The target was a cytochrome c from Neisseriaceae, with this sequence: MLQQTINNKIKGHTMKKHFLTTLCFCLIAGLAHADAGDIKARQQYMKEWRGLNKKMGDILKKHNTASFPTDSFAALAAQLNETANEPWQHYNAGSDGAGSDASADVWRKPQEFQAAIKRFNAAASALDQAAKSGNYDAVKTAFDKVGQSCKACHQSFKQ

The starting design was an 83-residue minibinder: SEERLERLRSLLESAREQAEKPEFDGEALKELVGEVVALSEEPDEEEQAIASEVRKAIRKSLRSGLEAGVDEELVDALLFELI

The predicted pose of the binder on its target:
Amino acid sequence: MLQQTINNKIKGHTMKKHFLTTLCFCLIAGLAHADAGDIKARQQYMKEWRGLNKKMGDILKKHNTASFPTDSFAALAAQLNETANEPWQHYNAGSDGAGSDASADVWRKPQEFQAAIKRFNAAASALDQAAKSGNYDAVKTAFDKVGQSCKACHQSFKQ
Amino acid sequence: SEERLERLRSLLESAREQAEKPEFDGEALKELVGEVVALSEEPDEEEQAIASEVRKAIRKSLRSGLEAGVDEELVDALLFELI
Repeated sequence: MLQQTINNKIKGHTMKKHFLTTLCFCLIAGLAHADAGDIKARQQYMKEWRGLNKKMGDILKKHNTASFPTDSFAALAAQLNETANEPWQHYNAGSDGAGSDASADVWRKPQEFQAAIKRFNAAASALDQAAKSGNYDAVKTAFDKVGQSCKACHQSFKQ
Repeated sequence: SEERLERLRSLLESAREQAEKPEFDGEALKELVGEVVALSEEPDEEEQAIASEVRKAIRKSLRSGLEAGVDEELVDALLFELI
């Protein structure tokens, strides 16, 4: 009776240990899959923003004060501003795996990363306001600041 | 696709070789950027991983050129393409 009780406790302990090990592997695999999803999502926003910046840049190169297509440009600037906060939710700590362009400083320097986001958000909002005013020179200045904010963030936080 | 993966692996070798060169080659870098952008349309996970390594190698070359003060307008344009 006592020997069977001891043997059952040993078997139960061994089964719990194997179960926990298997569960840990499943959790790690699950985290790796979520990591890939976050990487894909934030890179899709960056691709969309690249397209918006190219279109706005082309409009500014092809036009002047008299010919500036205010409504068309304002739609693009609004699209940038409306999506400006969307990618950052996809920078979860587990999303630093294969396929990521993000440098480790995104997670090691969170205050500096948030400051770069803040500068981008301010630039996107200022461009949106300038575009609504229809002032071609104000739009050119605000668009240049958007480009500078993109460049500065990428120099610090892309690997 | 297996064909895209093979092209991405070949591109990675080219990008890494370019990153080891001491001289800035703007034409080679333009070609590498164009190819990785084209091969990264709707990538699966393995394609995404290789494309990221390609972009990392290209950025190394571009940043070395920027540090040396070579062709800043081109370097900025190509870094922007690698968003």

The site comprised helical target residues, among them Gln43, Met46, Lys47, Arg50, Cys150, Lys151 and His154, together with loop residues Ala98 to Asp101, Lys158 and Gln159. The binder faced it mainly with its third and fourth helices. All structures and binding outcomes described here were computed, not measured.

It seemed that the p.Val37Tyr variant would bind less strongly than the starting design. Val37, in the binder's second helix, had only grazed target Arg50, and the tyrosine packed against it. Elsewhere, binder Arg63 gained a hydrogen bond to the backbone of target Gln155, but binder Phe80 lost its packing on Arg50 and binder Glu81 its salt bridge to target Lys54. The ring may have displaced more useful contacts than it supplied, and valine was retained.

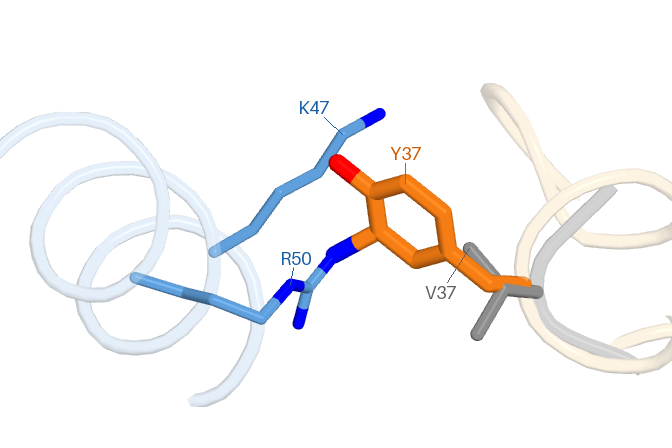
Position 37 in p.Val37Tyr near target Lys47 and Arg50, with the old side chain gray, the new one orange and target residues blue. Only one of the repeated predictions is pictured each time, with dashes for its possible hydrogen bonds; some don't hold up in repeat predictions, and the text doesn't count them.

The mutation p.Ile83Val was predicted to enhance affinity. At the binder's C-terminus, isoleucine had packed on target Met46 and His154, whereas valine packed on Met46 and Arg50. Shorter by one carbon but still branched and nonpolar, valine perhaps settled more easily among these side chains. This design became the running best.

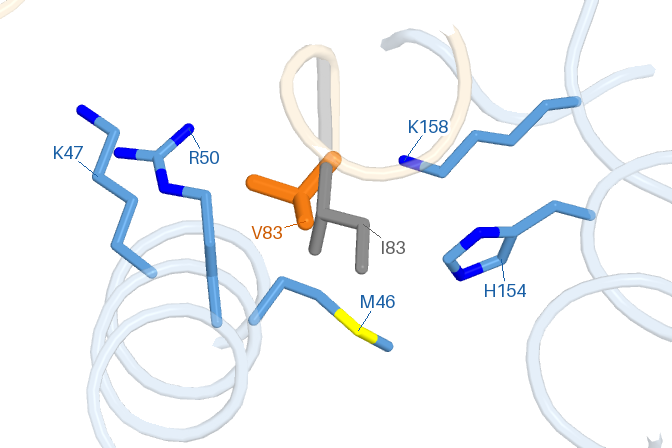
The p.Ile83Val mutation with target Met46, Arg50 and His154.

The design combining p.Ala49Glu and p.Val83Glu performed far worse in the calculation than the running best. No reliable bound arrangement emerged, so only the former contacts offered clues. Ala49, in the binder's third helix, had rested on target Ala98, and Val83 on Met46 and Arg50. Both mutations put a charge where nonpolar packing had been, and either could have been responsible. Neither was kept.

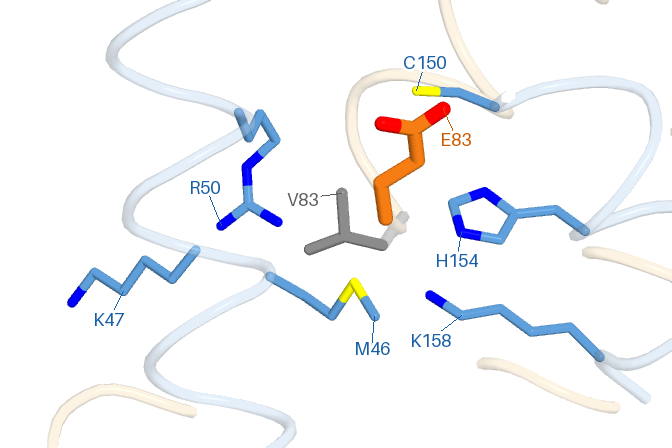
The p.Val83Glu mutation with target Met46, Arg50 and His154.

Modelling indicated that p.Arg59Leu with p.Glu81Arg greatly weakened the interface, leaving the binder's placement uncertain. Arg59, in the third helix, had formed a salt bridge with target Asp101, packed on Lys158 despite their like charges, and hydrogen-bonded to the Gln159 backbone. Leucine could not supply those polar bonds. In the fourth helix, Glu81 had paired with target Lys54 and bonded through its backbone to Arg50, so arginine there would have faced positive charges. The two effects could not be separated, and both mutations were discarded.

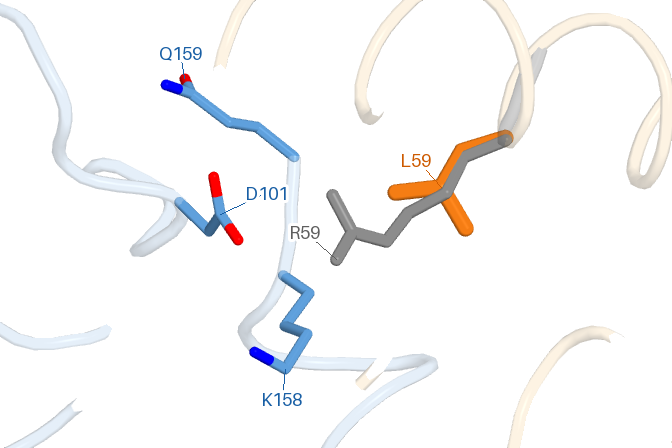
The p.Arg59Leu mutation, laid onto the earlier design's pose, with target Asp101, Lys158 and Gln159.

It appeared from the prediction that the p.Ser52Asn variant would bind far less strongly than the running best. Ser52, in the binder's third helix, had packed on target Gly99 and hydrogen-bonded to Asp101 and the Ser100 backbone. With asparagine, no dependable complex was found. An amide can also form hydrogen bonds, but it was probably too large for so close an approach to the loop. Serine stayed.

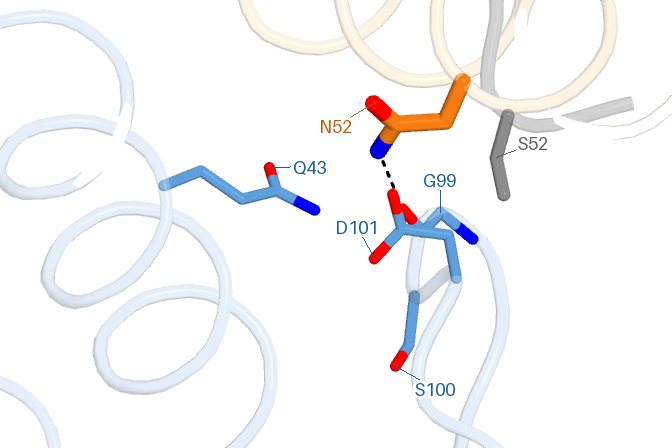
The p.Ser52Asn mutation beside target Gly99, Ser100 and Asp101.

Together, p.Glu72Gln and p.Val83Thr seemed to diminish predicted affinity. Binder position 72, in the fourth helix, made no lasting target contact with either residue. Thr83 gave up valine's packing on target Met46 and Arg50 for packing on His154 and a backbone hydrogen bond to Arg50. Binder Glu41 gained a salt bridge to target Lys47, while binder Ser40 and Glu81 lost backbone hydrogen bonds to Lys47 and Arg50, respectively. Threonine resembles valine in shape, so its polarity was a plausible cause, although an effect of Gln72 could not be excluded. The pair was dropped.

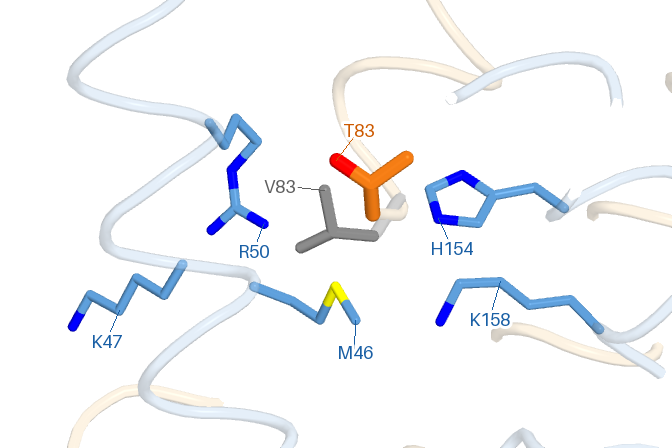
The p.Val83Thr mutation with target Met46, Arg50 and His154.

The variant carrying p.Ser40Asp and p.Leu66Tyr performed better against the modelled target than the running best. In a binder loop, Asp40 preserved serine's backbone hydrogen bond to target Lys47 and added a salt bridge to it. In the third helix, Tyr66 brushed target Lys151 and Gln155, where leucine had made no persistent contact. Charge pairing offered the readier explanation, but neither mutation was tested alone. Both were carried forward.

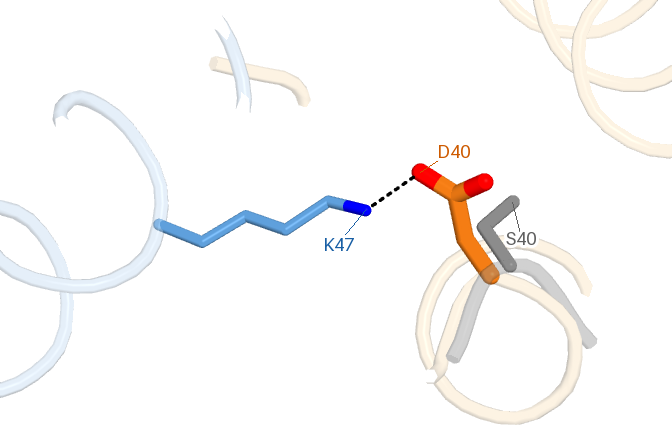
The p.Ser40Asp mutation beside target Lys47.

According to the model, p.Val83Leu weakened the interface. Binder Val83 had packed on target Met46 and Arg50, and its backbone had hydrogen-bonded to Lys158. Leucine packed on Arg50 and His154 but lost the Met46 and Lys158 contacts, and binder Glu81 lost its salt bridge to target Lys54. The longer side chain may have shifted the terminus, suggesting that nonpolar character alone was insufficient. Valine remained.

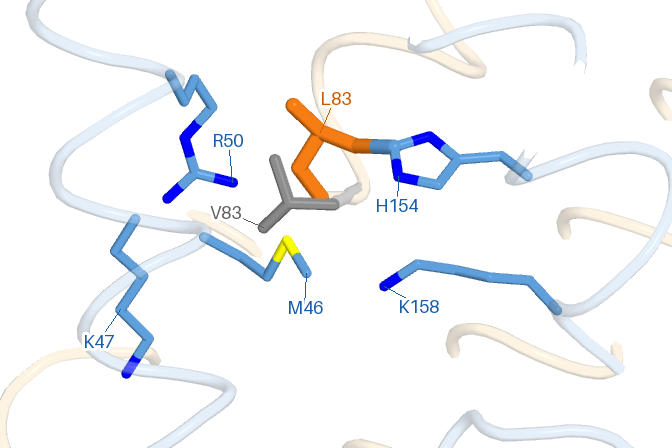
The p.Val83Leu mutation with target Met46, Arg50, His154 and Lys158.

The p.Lys56His variant seemed likely to bind about as strongly as the running best. Histidine at this third-helix position kept lysine's packing on target Gln159 but not its hydrogen bond to the Ser100 backbone. That bond apparently contributed little. With no gain predicted, lysine was retained.

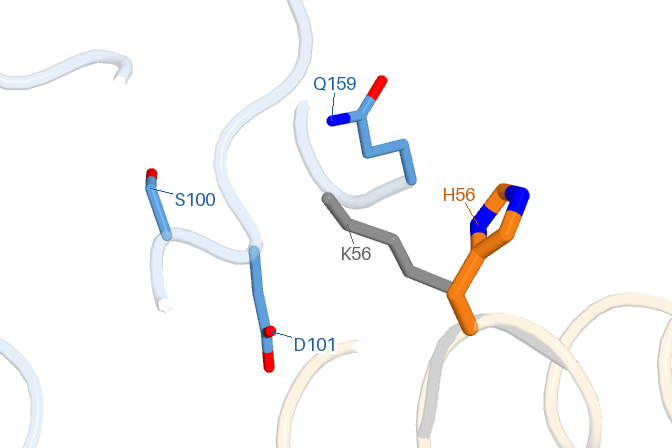
The p.Lys56His mutation near target Ser100 and Gln159.

The pair p.Arg63Tyr and p.Tyr66Ala was predicted to reduce affinity. Arg63, in the binder's third helix, had hydrogen-bonded to the backbones of target His154 and Lys158, whereas tyrosine only skimmed these residues and Gln155. Ala66 also lost the light contact with target Lys151 and Gln155. Arginine is well suited to donating bonds to backbone carbonyls, so its removal probably mattered, but blame could not be apportioned. Neither mutation was adopted.

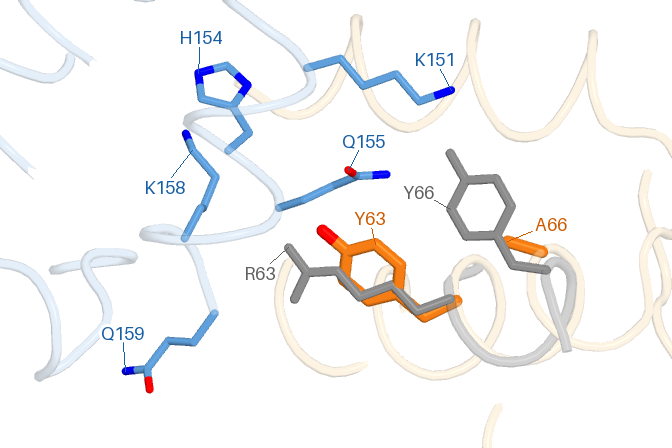
The p.Arg63Tyr and p.Tyr66Ala mutations near target Lys151, His154, Gln155 and Lys158.

In the computed comparison, the p.Val83Phe variant performed worse than the running best. The ring kept valine's contacts and also reached target Trp49, Cys150 and His154, while binder Gln48 lost its packing on target Ile39. The contacts did not readily explain the decline, although crowding would have been consistent with the isoleucine and leucine results. Broader contact did not mean a better design, and valine was kept.

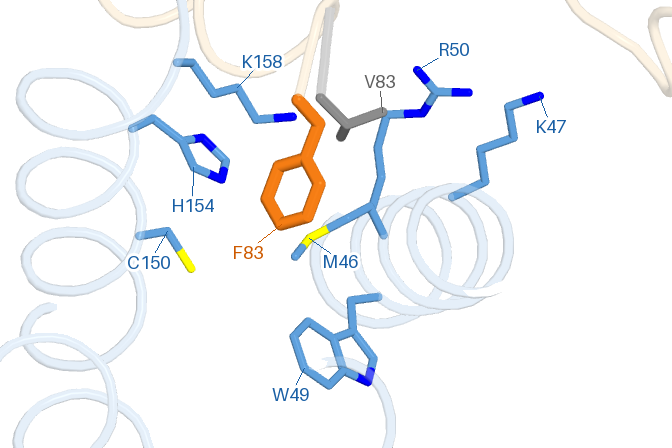
The p.Val83Phe mutation among target Met46, Trp49, Arg50, Cys150 and His154.

The model indicated that p.Gln48Glu with p.Phe80Met strengthened the interface. In the binder's third helix, Glu48 kept glutamine's packing on target Gly99 but not on Ile39. In the fourth, Met80 packed on target Cys150, whereas phenylalanine had lain against Arg50 and Asn53. Binder Asp40 moved its salt bridge from target Lys47 to Arg50 while packing on Lys47, and the binder's Val83 backbone gained a hydrogen bond to target Gln43. Flexible methionine may have freed Arg50, and glutamate may have suited the lysine-rich surroundings, but neither effect was isolated. This design became the running best.

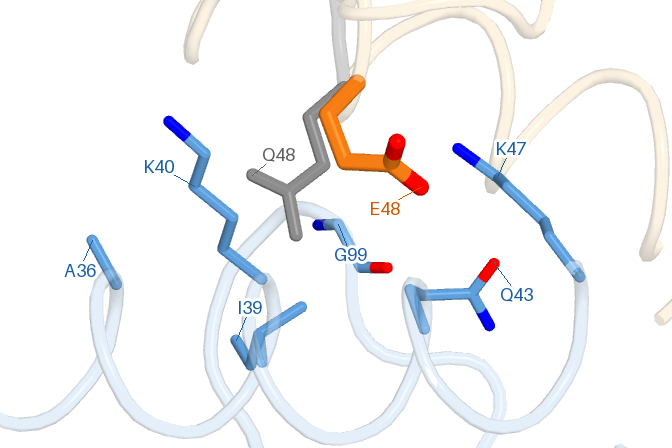
The p.Gln48Glu mutation near target Ile39, Lys40, Gln43 and Gly99.

The variant with p.Arg55His and p.Val83Ile was expected to bind far less strongly than the running best, and no trustworthy complex was obtained. Arg55, in the binder's third helix, had formed a salt bridge with target Asp101, which a shorter, mostly neutral histidine would struggle to replace. Val83 had nestled against target Met46, Lys47 and Arg50. Isoleucine had already proved less favorable there, but had still allowed a bound model, so the loss of arginine probably contributed. Both mutations were set aside.

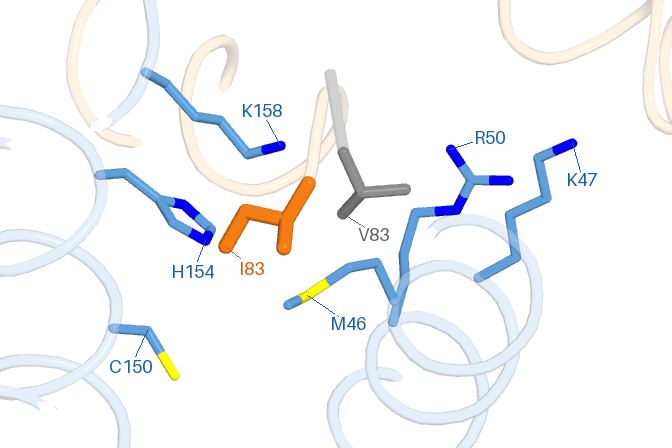
The p.Val83Ile mutation, laid onto the earlier design's pose, with target Met46, Lys47 and Arg50.

Combining p.Lys56Arg and p.Arg59Tyr seemed to diminish predicted affinity sharply, and the binder could not be placed with confidence. Binder Lys56 had contacted target Ser100 and Gln159, and arginine preserved its charge. Tyrosine, however, could not reproduce the salt bridge from binder Arg59 to target Asp101. The earlier tolerance of histidine at 56 pointed toward position 59, though Arg59 was never replaced alone. The pair was not kept.

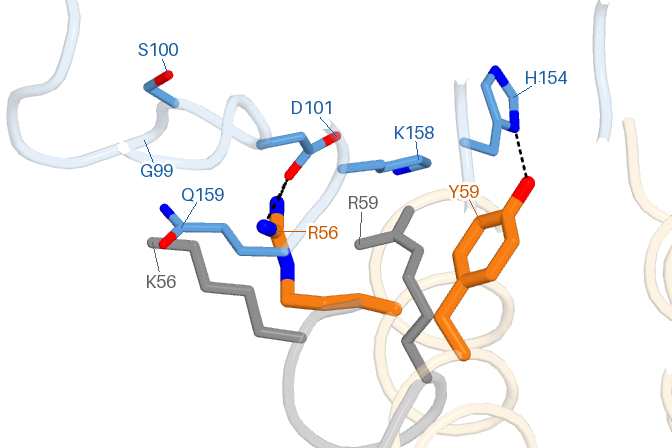
The p.Lys56Arg and p.Arg59Tyr mutations near target Ser100, Asp101, Lys158 and Gln159.

The p.Arg63Glu variant performed worse against the target in the model than the running best. Glutamate made no sustained target contact, forfeiting arginine's hydrogen bonds to the His154 and Lys158 backbones. Binder Lys56 and Val83 also lost their bonds to target Ser100 and Gln43, respectively. A carboxylate cannot donate hydrogen bonds to carbonyls, and this result, like that with tyrosine, suggested a need for a long donor. Arginine was retained.

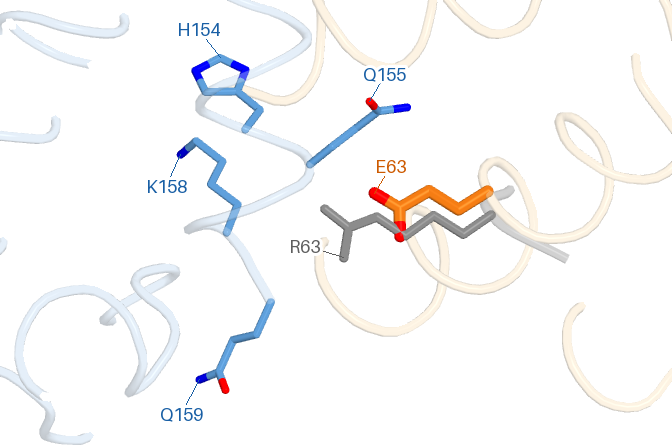
The p.Arg63Glu mutation near target His154, Gln155 and Lys158.

The best design overall carried p.Ser40Asp, p.Gln48Glu, p.Leu66Tyr, p.Phe80Met and p.Ile83Val. It was predicted to bind far better than the starting design, with a confidently modelled interface.

Its sequence was: SEERLERLRSLLESAREQAEKPEFDGEALKELVGEVVALDEEPDEEEEAIASEVRKAIRKSLRSGYEAGVDEELVDALLMELV

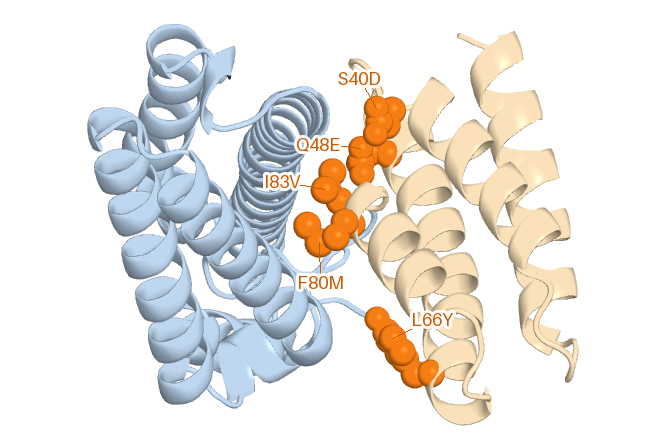
The final complex, with the target pale blue, the binder pale orange and side chains differing from the start shown as orange spheres.

The predictions favored a binder that met the target's Gly99 to Asp101 loop with a small serine at position 52 and arginines at 55 and 59, and that offered Arg63 to the backbones of target His154 and Lys158. At position 83 they favored compact, nonpolar valine against target Met46 and Arg50. Binder Asp40 near target Lys47 and Arg50, Met80 on target Cys150, and binder Glu48 and Tyr66 were supported only as members of pairs. Binder Ala49 on target Ala98 and Asp76 paired with target Lys151 persisted from the start, while position 56 tolerated histidine. The changes to avoid, on these predictions, were added bulk at 37, 52 or 83 and loss of Arg63. Paired mutations also argued, less certainly, against polar residues at 83, glutamate at 49, arginine at 81 and removal of either arginine facing target Asp101.